# Side-chain changes in a minibinder against a bacterial cytoplasmic protein

A phenylalanine in a loop, flanked by helices bearing leucine, valine and proline, marks the site studied here on a bacterial cytoplasmic protein. The binder is a helical miniprotein of 68 residues.

Target sequence: MEKTVLFAFRGDPLCFVHVLLNALDLKRRGQEGLIVLEGESVKLVGPMSESGHFLNPLYKKAKEAGLIYGACKACATKLDALAPIEKEGIPLVGDMANHPSMGAFIEKGYKIITF

Starting binder: GNAELLGEMRDELEKMYDAYEETGDMEILADMFEMMRRMSEMMKSGLSEEEKERAMEIMDEFMDRIAN

Here is the predicted structure of the unmutated complex.
Amino acid sequence: MEKTVLFAFRGDPLCFVHVLLNALDLKRRGQEGLIVLEGESVKLVGPMSESGHFLNPLYKKAKEAGLIYGACKACATKLDALAPIEKEGIPLVGDMANHPSMGAFIEKGYKIITF
Amino acid sequence: GNAELLGEMRDELEKMYDAYEETGDMEILADMFEMMRRMSEMMKSGLSEEEKERAMEIMDEFMDRIAN
């Protein structure tokens, strides 16, 4: 089974919609497509969790499918995004100096795509 | 009013979706996302509860069609 992790750095929801679409497409194809929220993308969690946000339908699908692996601990702290991330039950990941390690995913056989 | 505007936005999304299906043009897809982003901004103020529900139905419909 192919394994891919999508690292999202940009806080632009018009960019993030592609992260959600690709994660869901990978799952539909019988592959694993995990999302890691990095950089300014951590700020999207609060808005996306609200039913009036245009990404909410795709966000809910991705979350319900277990595709959201986690959010950068350092970035969430620095950008005041901890509360919405914890409320949504998204794990905080900080295994590389409080940042998610791409290398750890590579060792586990994941392809890395960055957005 | 807002109900008429939402109807016009849905009609435009339908036209854009048809063109996107025919051509695969990523600029059309980007325009659809921008229109839905604008619709979600309308949700922040000025819509009745019925209009909010309609806007969410439109966004849900087109996001599902794009994702499938």
């Amino acid at each position: 089974m192919e394994k891919t992790v999508l690292f999202a750095f940009r806080g632009d929801p018009l960019c993030f919609v592609h992260v959600l679409l690709n994660a869901l497409d990978l799952k539909r194809r019988g592959q694993e497509g995990l999302i890691v929220l990095e950089g300014e993308s951590v700020k999207l969690v609060g808005p996306m969790s609200e039913s009036g946000h245009f990404l909410n339908p795709l966000y809910k699908k991705a979350k319900e499918a277990g595709l959201i692996y986690g959010a950068c601990k350092a970035c969430a702290t620095k950008l005041d995004a901890l509360a919405p991330i914890e409320k949504e039950g998204i794990p905080l990941v900080g295994d590389m100096a409080n940042h998610p390690s791409m290398g750890a995913f590579i060792e586990k056989g994941y392809k890395i795509i960055t957005f | 009013g807002n109900a008429e505007l939402l109807g016009e936005m849905r009609d435009e999304l339908e036209k854009m979706y048809d063109a996107y299906e025919e051509t695969g043009d990523m600029e059309i897809l980007a325009d659809m996302f921008e229109m839905m982003r604008r619709m979600s901004e309308m949700m922040k103020s000025g819509l009745s509860e019925e209009e909010k529900e309609r806007a969410m139905e439109i966004m849900d419909e087109f996001m599902d069609r794009i994702a499938n």

All structures and binding effects described here are computed, and none is measured. The binder's second and third helices face the site, with Met36, Arg37, Ser40, Met59 and Met63 gathered around that phenylalanine, the target's Phe54. Each mutant is compared with the parent sequence, meaning the best design up to that point.

## S40A

S40A is predicted to impair binding. Ser40, on the binder's second helix, lies against the target's His53 and Phe54. Alanine removes only the hydroxyl, which suggests that a small polar group suits this loop, although the mutant's placement is uncertain.

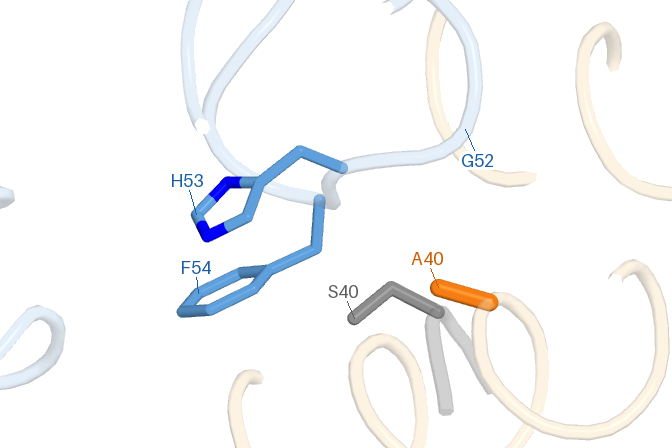
S40A beside the target's Gly52, His53 and Phe54, with the old side chain in gray, the new one in orange and target residues in blue. Only one of the repeated predictions is pictured each time, with dashes for its possible hydrogen bonds; the text counts only contacts that most of the models share.

## I66Y

The I66Y mutant ranks worse. Ile66, near the end of the third helix, makes a hydrophobic contact with the target's Leu21. Tyrosine may be too bulky or polar here, but no reliable arrangement emerges to test this.

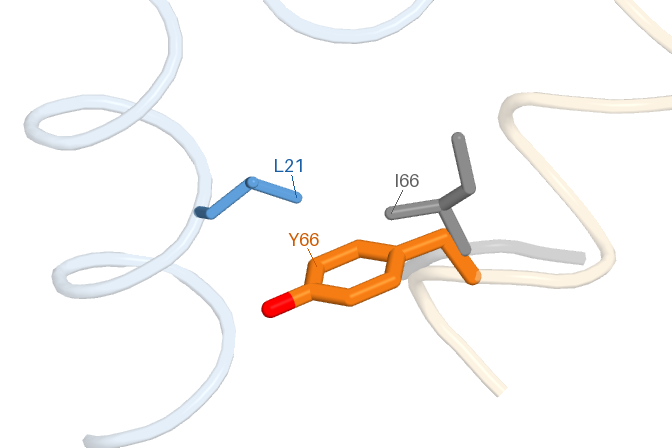
I66Y laid onto the earlier design's pose, with the target's Leu21.

## F33M and M43R

With F33M and M43R, the modelled interaction gets weaker. On the second helix, Phe33 covers the target's Val17 and Leu21, while Met43 grazes its Gly52. The mutant's pose is doubtful, and either the lost ring or the added charge could be responsible.

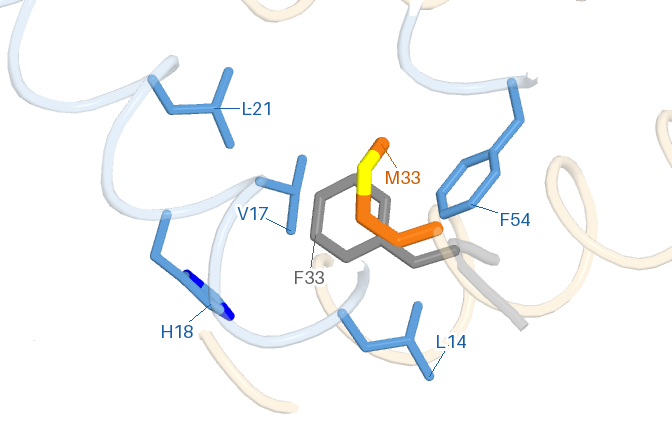
F33M with the target's Leu14, Val17, His18, Leu21 and Phe54.

## M63D

M63D is expected to reduce affinity. Met63 reaches from the third helix to the target's Phe54, Pro57 and Leu58. A short, charged aspartate is probably a poor match for this nonpolar patch, and the complex is no longer modelled with confidence.

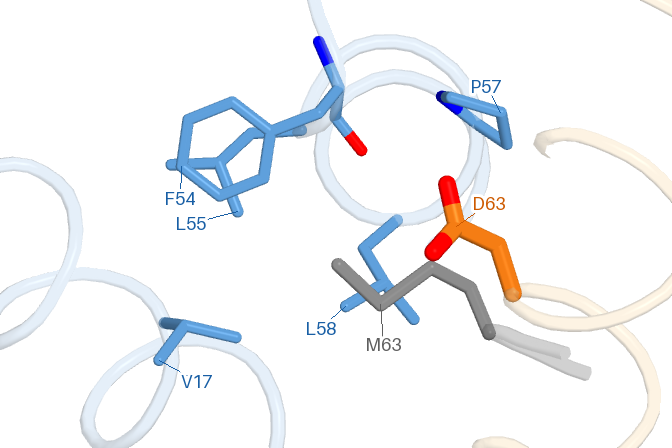
M63D with the target's Val17, Phe54, Leu55, Pro57 and Leu58.

## R37D

R37D scores below the parent sequence. Arg37, on the second helix, rests against the target's Leu14 and Phe54. The mutant has no dependable pose, but aspartate plausibly lacks the reach to cover them and brings a carboxylate near hydrophobic groups.

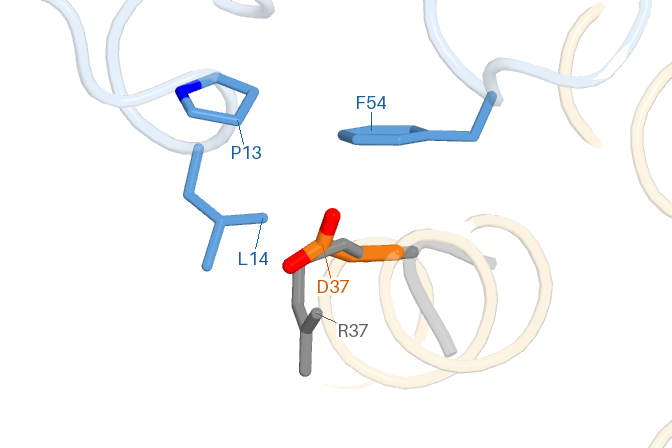
R37D with the target's Pro13, Leu14 and Phe54.

## M56S and I66F

Together, M56S and I66F rank worse. In the parent's third helix, Met56 meets the target's Ser51 and Ile66 meets its Leu21. One side chain shrinks as the other grows, and with the resulting geometry uncertain, neither can be singled out.

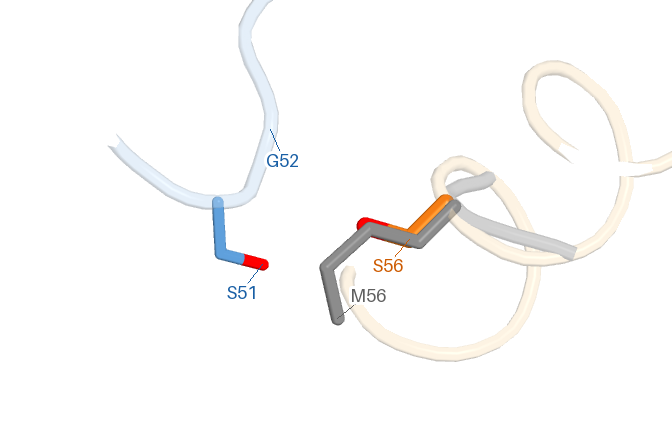
M56S with the target's Ser51 and Gly52.

## A67P

A67P is predicted to impair binding severely. The backbone of Ala67, at the end of the third helix, hydrogen-bonds to the target's Arg28. Proline may distort that final turn, though the mutant cannot be placed reliably.

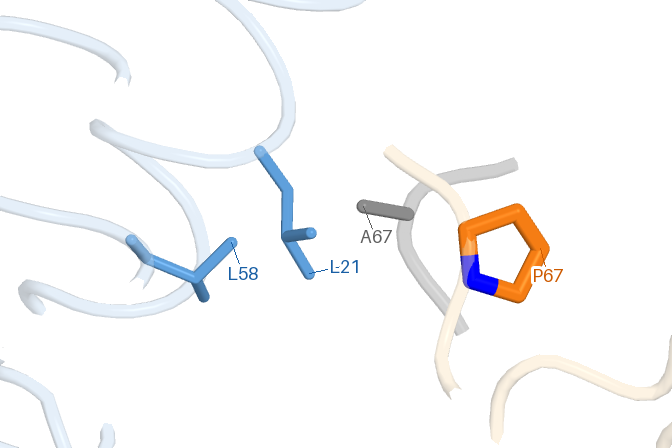
A67P with the target's Leu21 and Leu58.

## A67M

The modelled interaction also weakens with A67M, leaving the pose in doubt. Methionine suits helices and could in principle keep the backbone bond to the target's Arg28, so its bulk may be the difficulty.

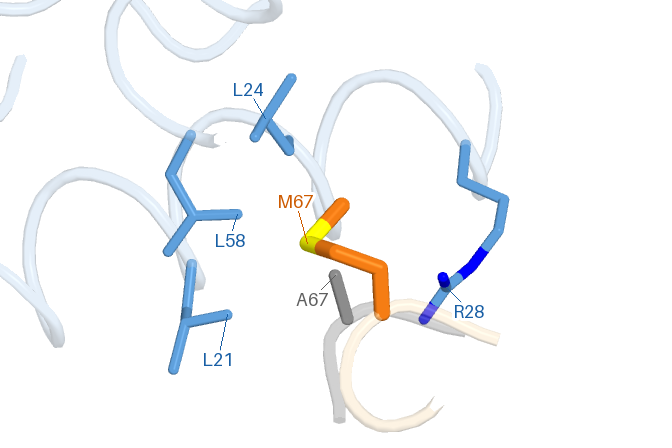
A67M with the target's Leu21, Leu24, Arg28 and Leu58.

## M43V

M43V scores above the parent sequence and is carried forward. Valine, like methionine before it, only brushes the target's Gly52, so the contacts do not explain the gain.

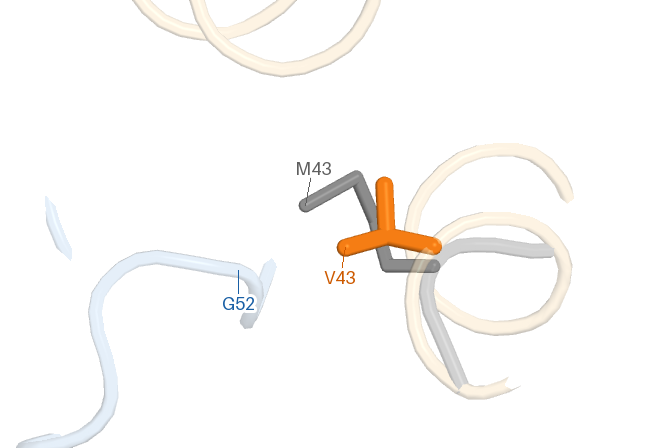
M43V with the target's Gly52.

## F33H and V43I

The mutant combining F33H and V43I ranks far worse, and its placement is unreliable. Histidine offers a more polar ring to the target's Val17 and Leu21, while isoleucine adds bulk near its Gly52. Losing Phe33 seems the likelier cause, but that change is not isolated.

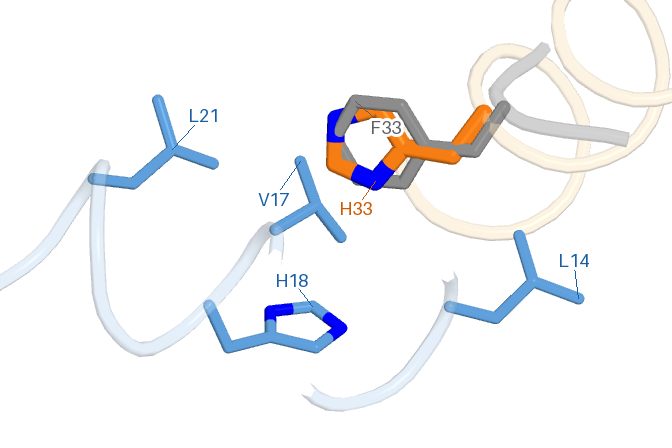
F33H with the target's Leu14, Val17, His18 and Leu21.

## R37I

R37I is expected to reduce affinity sharply. Isoleucine might seem suited to arginine's neighbours, the target's Leu14 and Phe54, yet no convincing pose results. With the aspartate mutant, this suggests that length and flexibility matter more here than hydrophobicity.

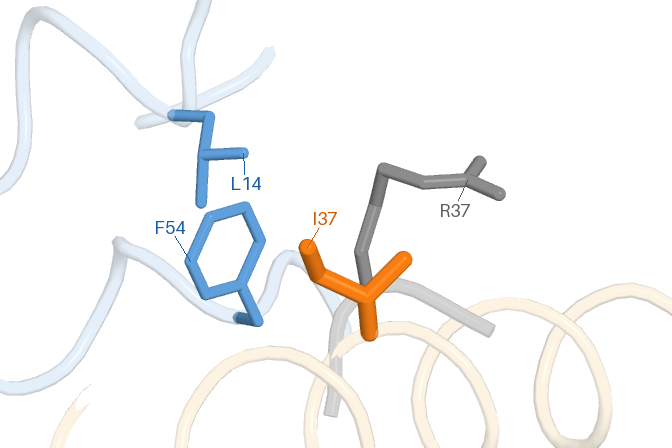
R37I with the target's Leu14 and Phe54.

## M63L and D64N

M63L with D64N scores far below the parent sequence. Leucine puts a branched side chain where methionine fits against the target's Phe54, Pro57 and Leu58. Asparagine removes the charge behind Asp64's salt bridge to the target's Lys61. Either could matter, and the new pose is uncertain.

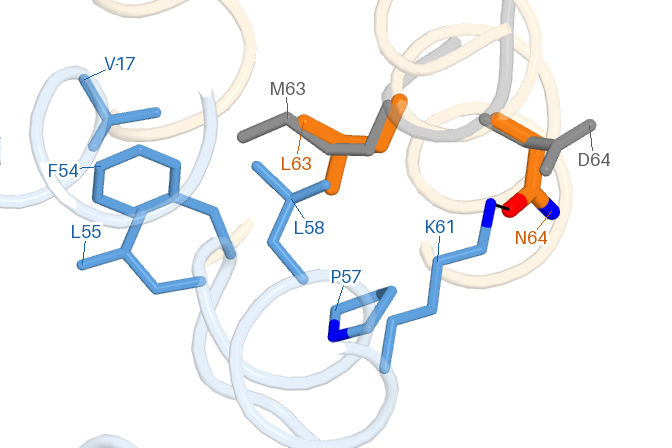
M63L and D64N with the target's Val17, Phe54, Leu55, Pro57, Leu58 and Lys61.

## D60Q

D60Q is predicted to improve binding and joins the parent sequence. In the design carrying Val43, Asp60 on the third helix makes only glancing contact with the target's Pro57, whereas glutamine settles against it. The longer, neutral side chain probably covers the proline ring better.

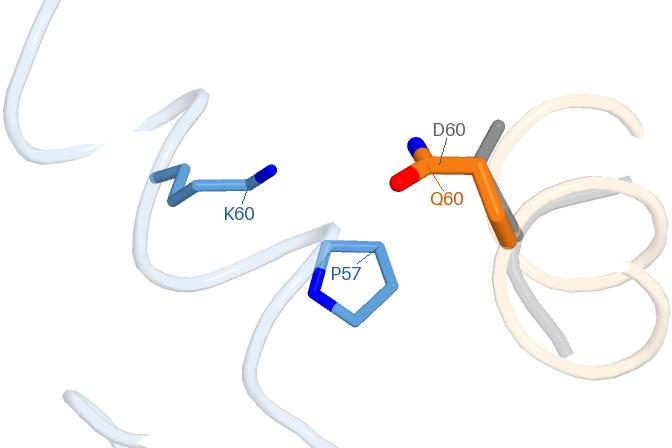
D60Q with the target's Pro57 and Lys60.

## E34K

With E34K the modelled interaction gets stronger, and the change is kept. Both glutamate and lysine at this second-helix position merely skim the target's Leu14, but the binder's Arg37 now also reaches the target's Pro13. The benefit may be indirect, or may reflect a more favorable charge near the target's Asp12, although no salt bridge appears.

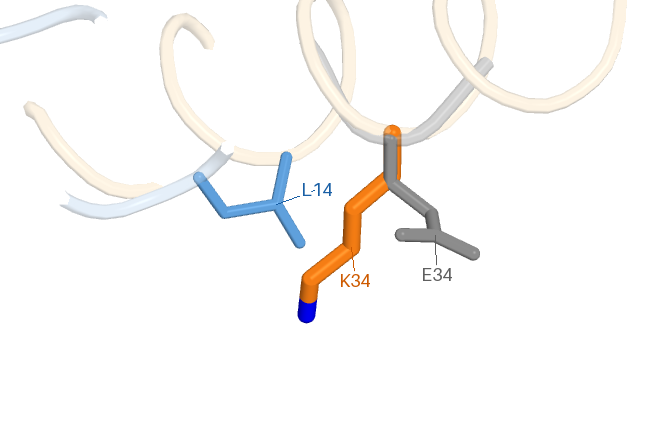
E34K with the target's Leu14.

## M26R and M56K

M26R and M56K together are expected to enhance affinity, and both are retained. Position 26, on the second helix, has no consistent target contact before or after. Lys56 preserves methionine's contacts in this parent with the target's Ser51 and Gly52, and adds a hydrogen bond to Ser51. That bond is a plausible source of the gain, but Arg26 may also contribute.

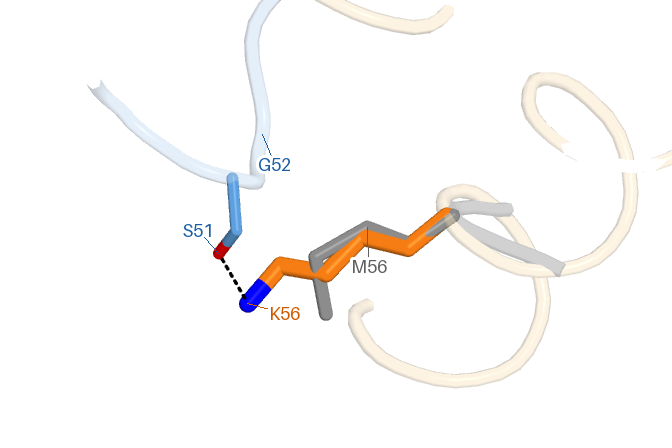
M56K with the target's Ser51 and Gly52.

## F33W and A67S

The F33W and A67S mutant ranks far worse. Tryptophan keeps the contacts with the target's Val17 and Leu21 and adds His18. Ser67 hydrogen-bonds to the target's Lys61, replacing the backbone bond to Arg28, and the binder's Ile66 loses the target's Leu21. The new contacts apparently fail to offset this rearrangement at the end of the third helix, which either change could cause.

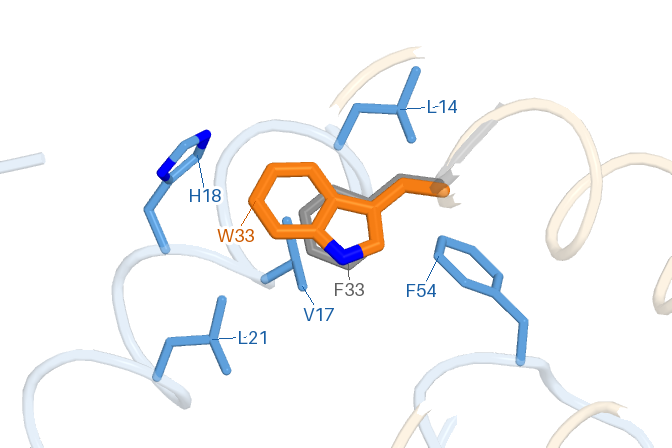
F33W with the target's Leu14, Val17, His18, Leu21 and Phe54.

## R37Q

R37Q leaves predicted binding about the same, so the parent keeps arginine. Glutamine still lies against the target's Leu14 and Phe54, though it loses Pro13. Positive charge therefore seems dispensable here, and what glutamine shares with arginine, unlike aspartate or isoleucine, is a flexible stem with a polar tip.

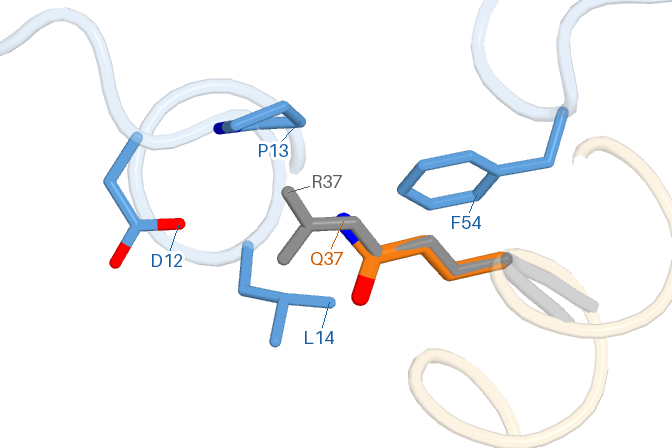
R37Q with the target's Asp12, Pro13, Leu14 and Phe54.

## The design with M26R, E34K, M43V, M56K and D60Q

The best design overall carries these five changes. It ranks far better than the starting binder, and its interface is predicted with confidence.

Final binder: GNAELLGEMRDELEKMYDAYEETGDREILADMFKMMRRMSEMVKSGLSEEEKERAKEIMQEFMDRIAN

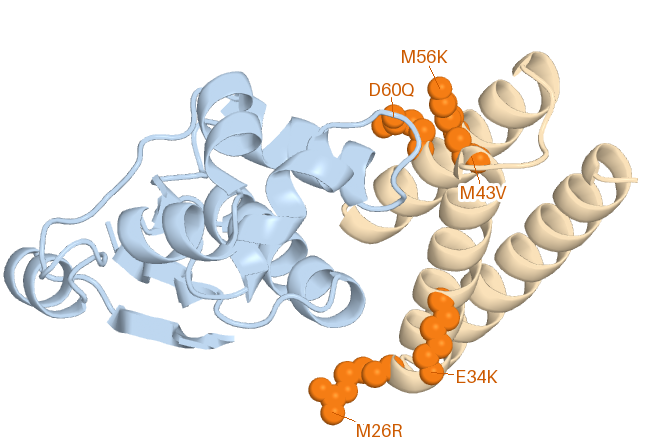
The final complex, with the target in pale blue, the binder in pale orange and side chains that differ from the start as orange spheres.

## What the target asks of a binder

The predictions favor keeping the target's Phe54 enclosed by the binder's Met36, Arg37, Ser40, Met59 and Met63. Position 37 appears to need a long, flexible, polar side chain, position 40 prefers serine to alanine, and position 63 does best with methionine among those tried. Met36 and Met59 are untested. The target's Leu21 is served by the binder's hydrophobic Phe33 and Ile66, although Phe33 is only ever replaced alongside another change. Binder residues Asp64 and Ala67 supply the salt bridge to Lys61 and the backbone bond to Arg28.

The predicted gains lie around this core, with valine at 43, glutamine at 60, lysine at 34, and lysine at 56 paired with arginine at 26. The models disfavor aspartate at 37 or 63, isoleucine at 37, tyrosine at 66, and proline or methionine at 67.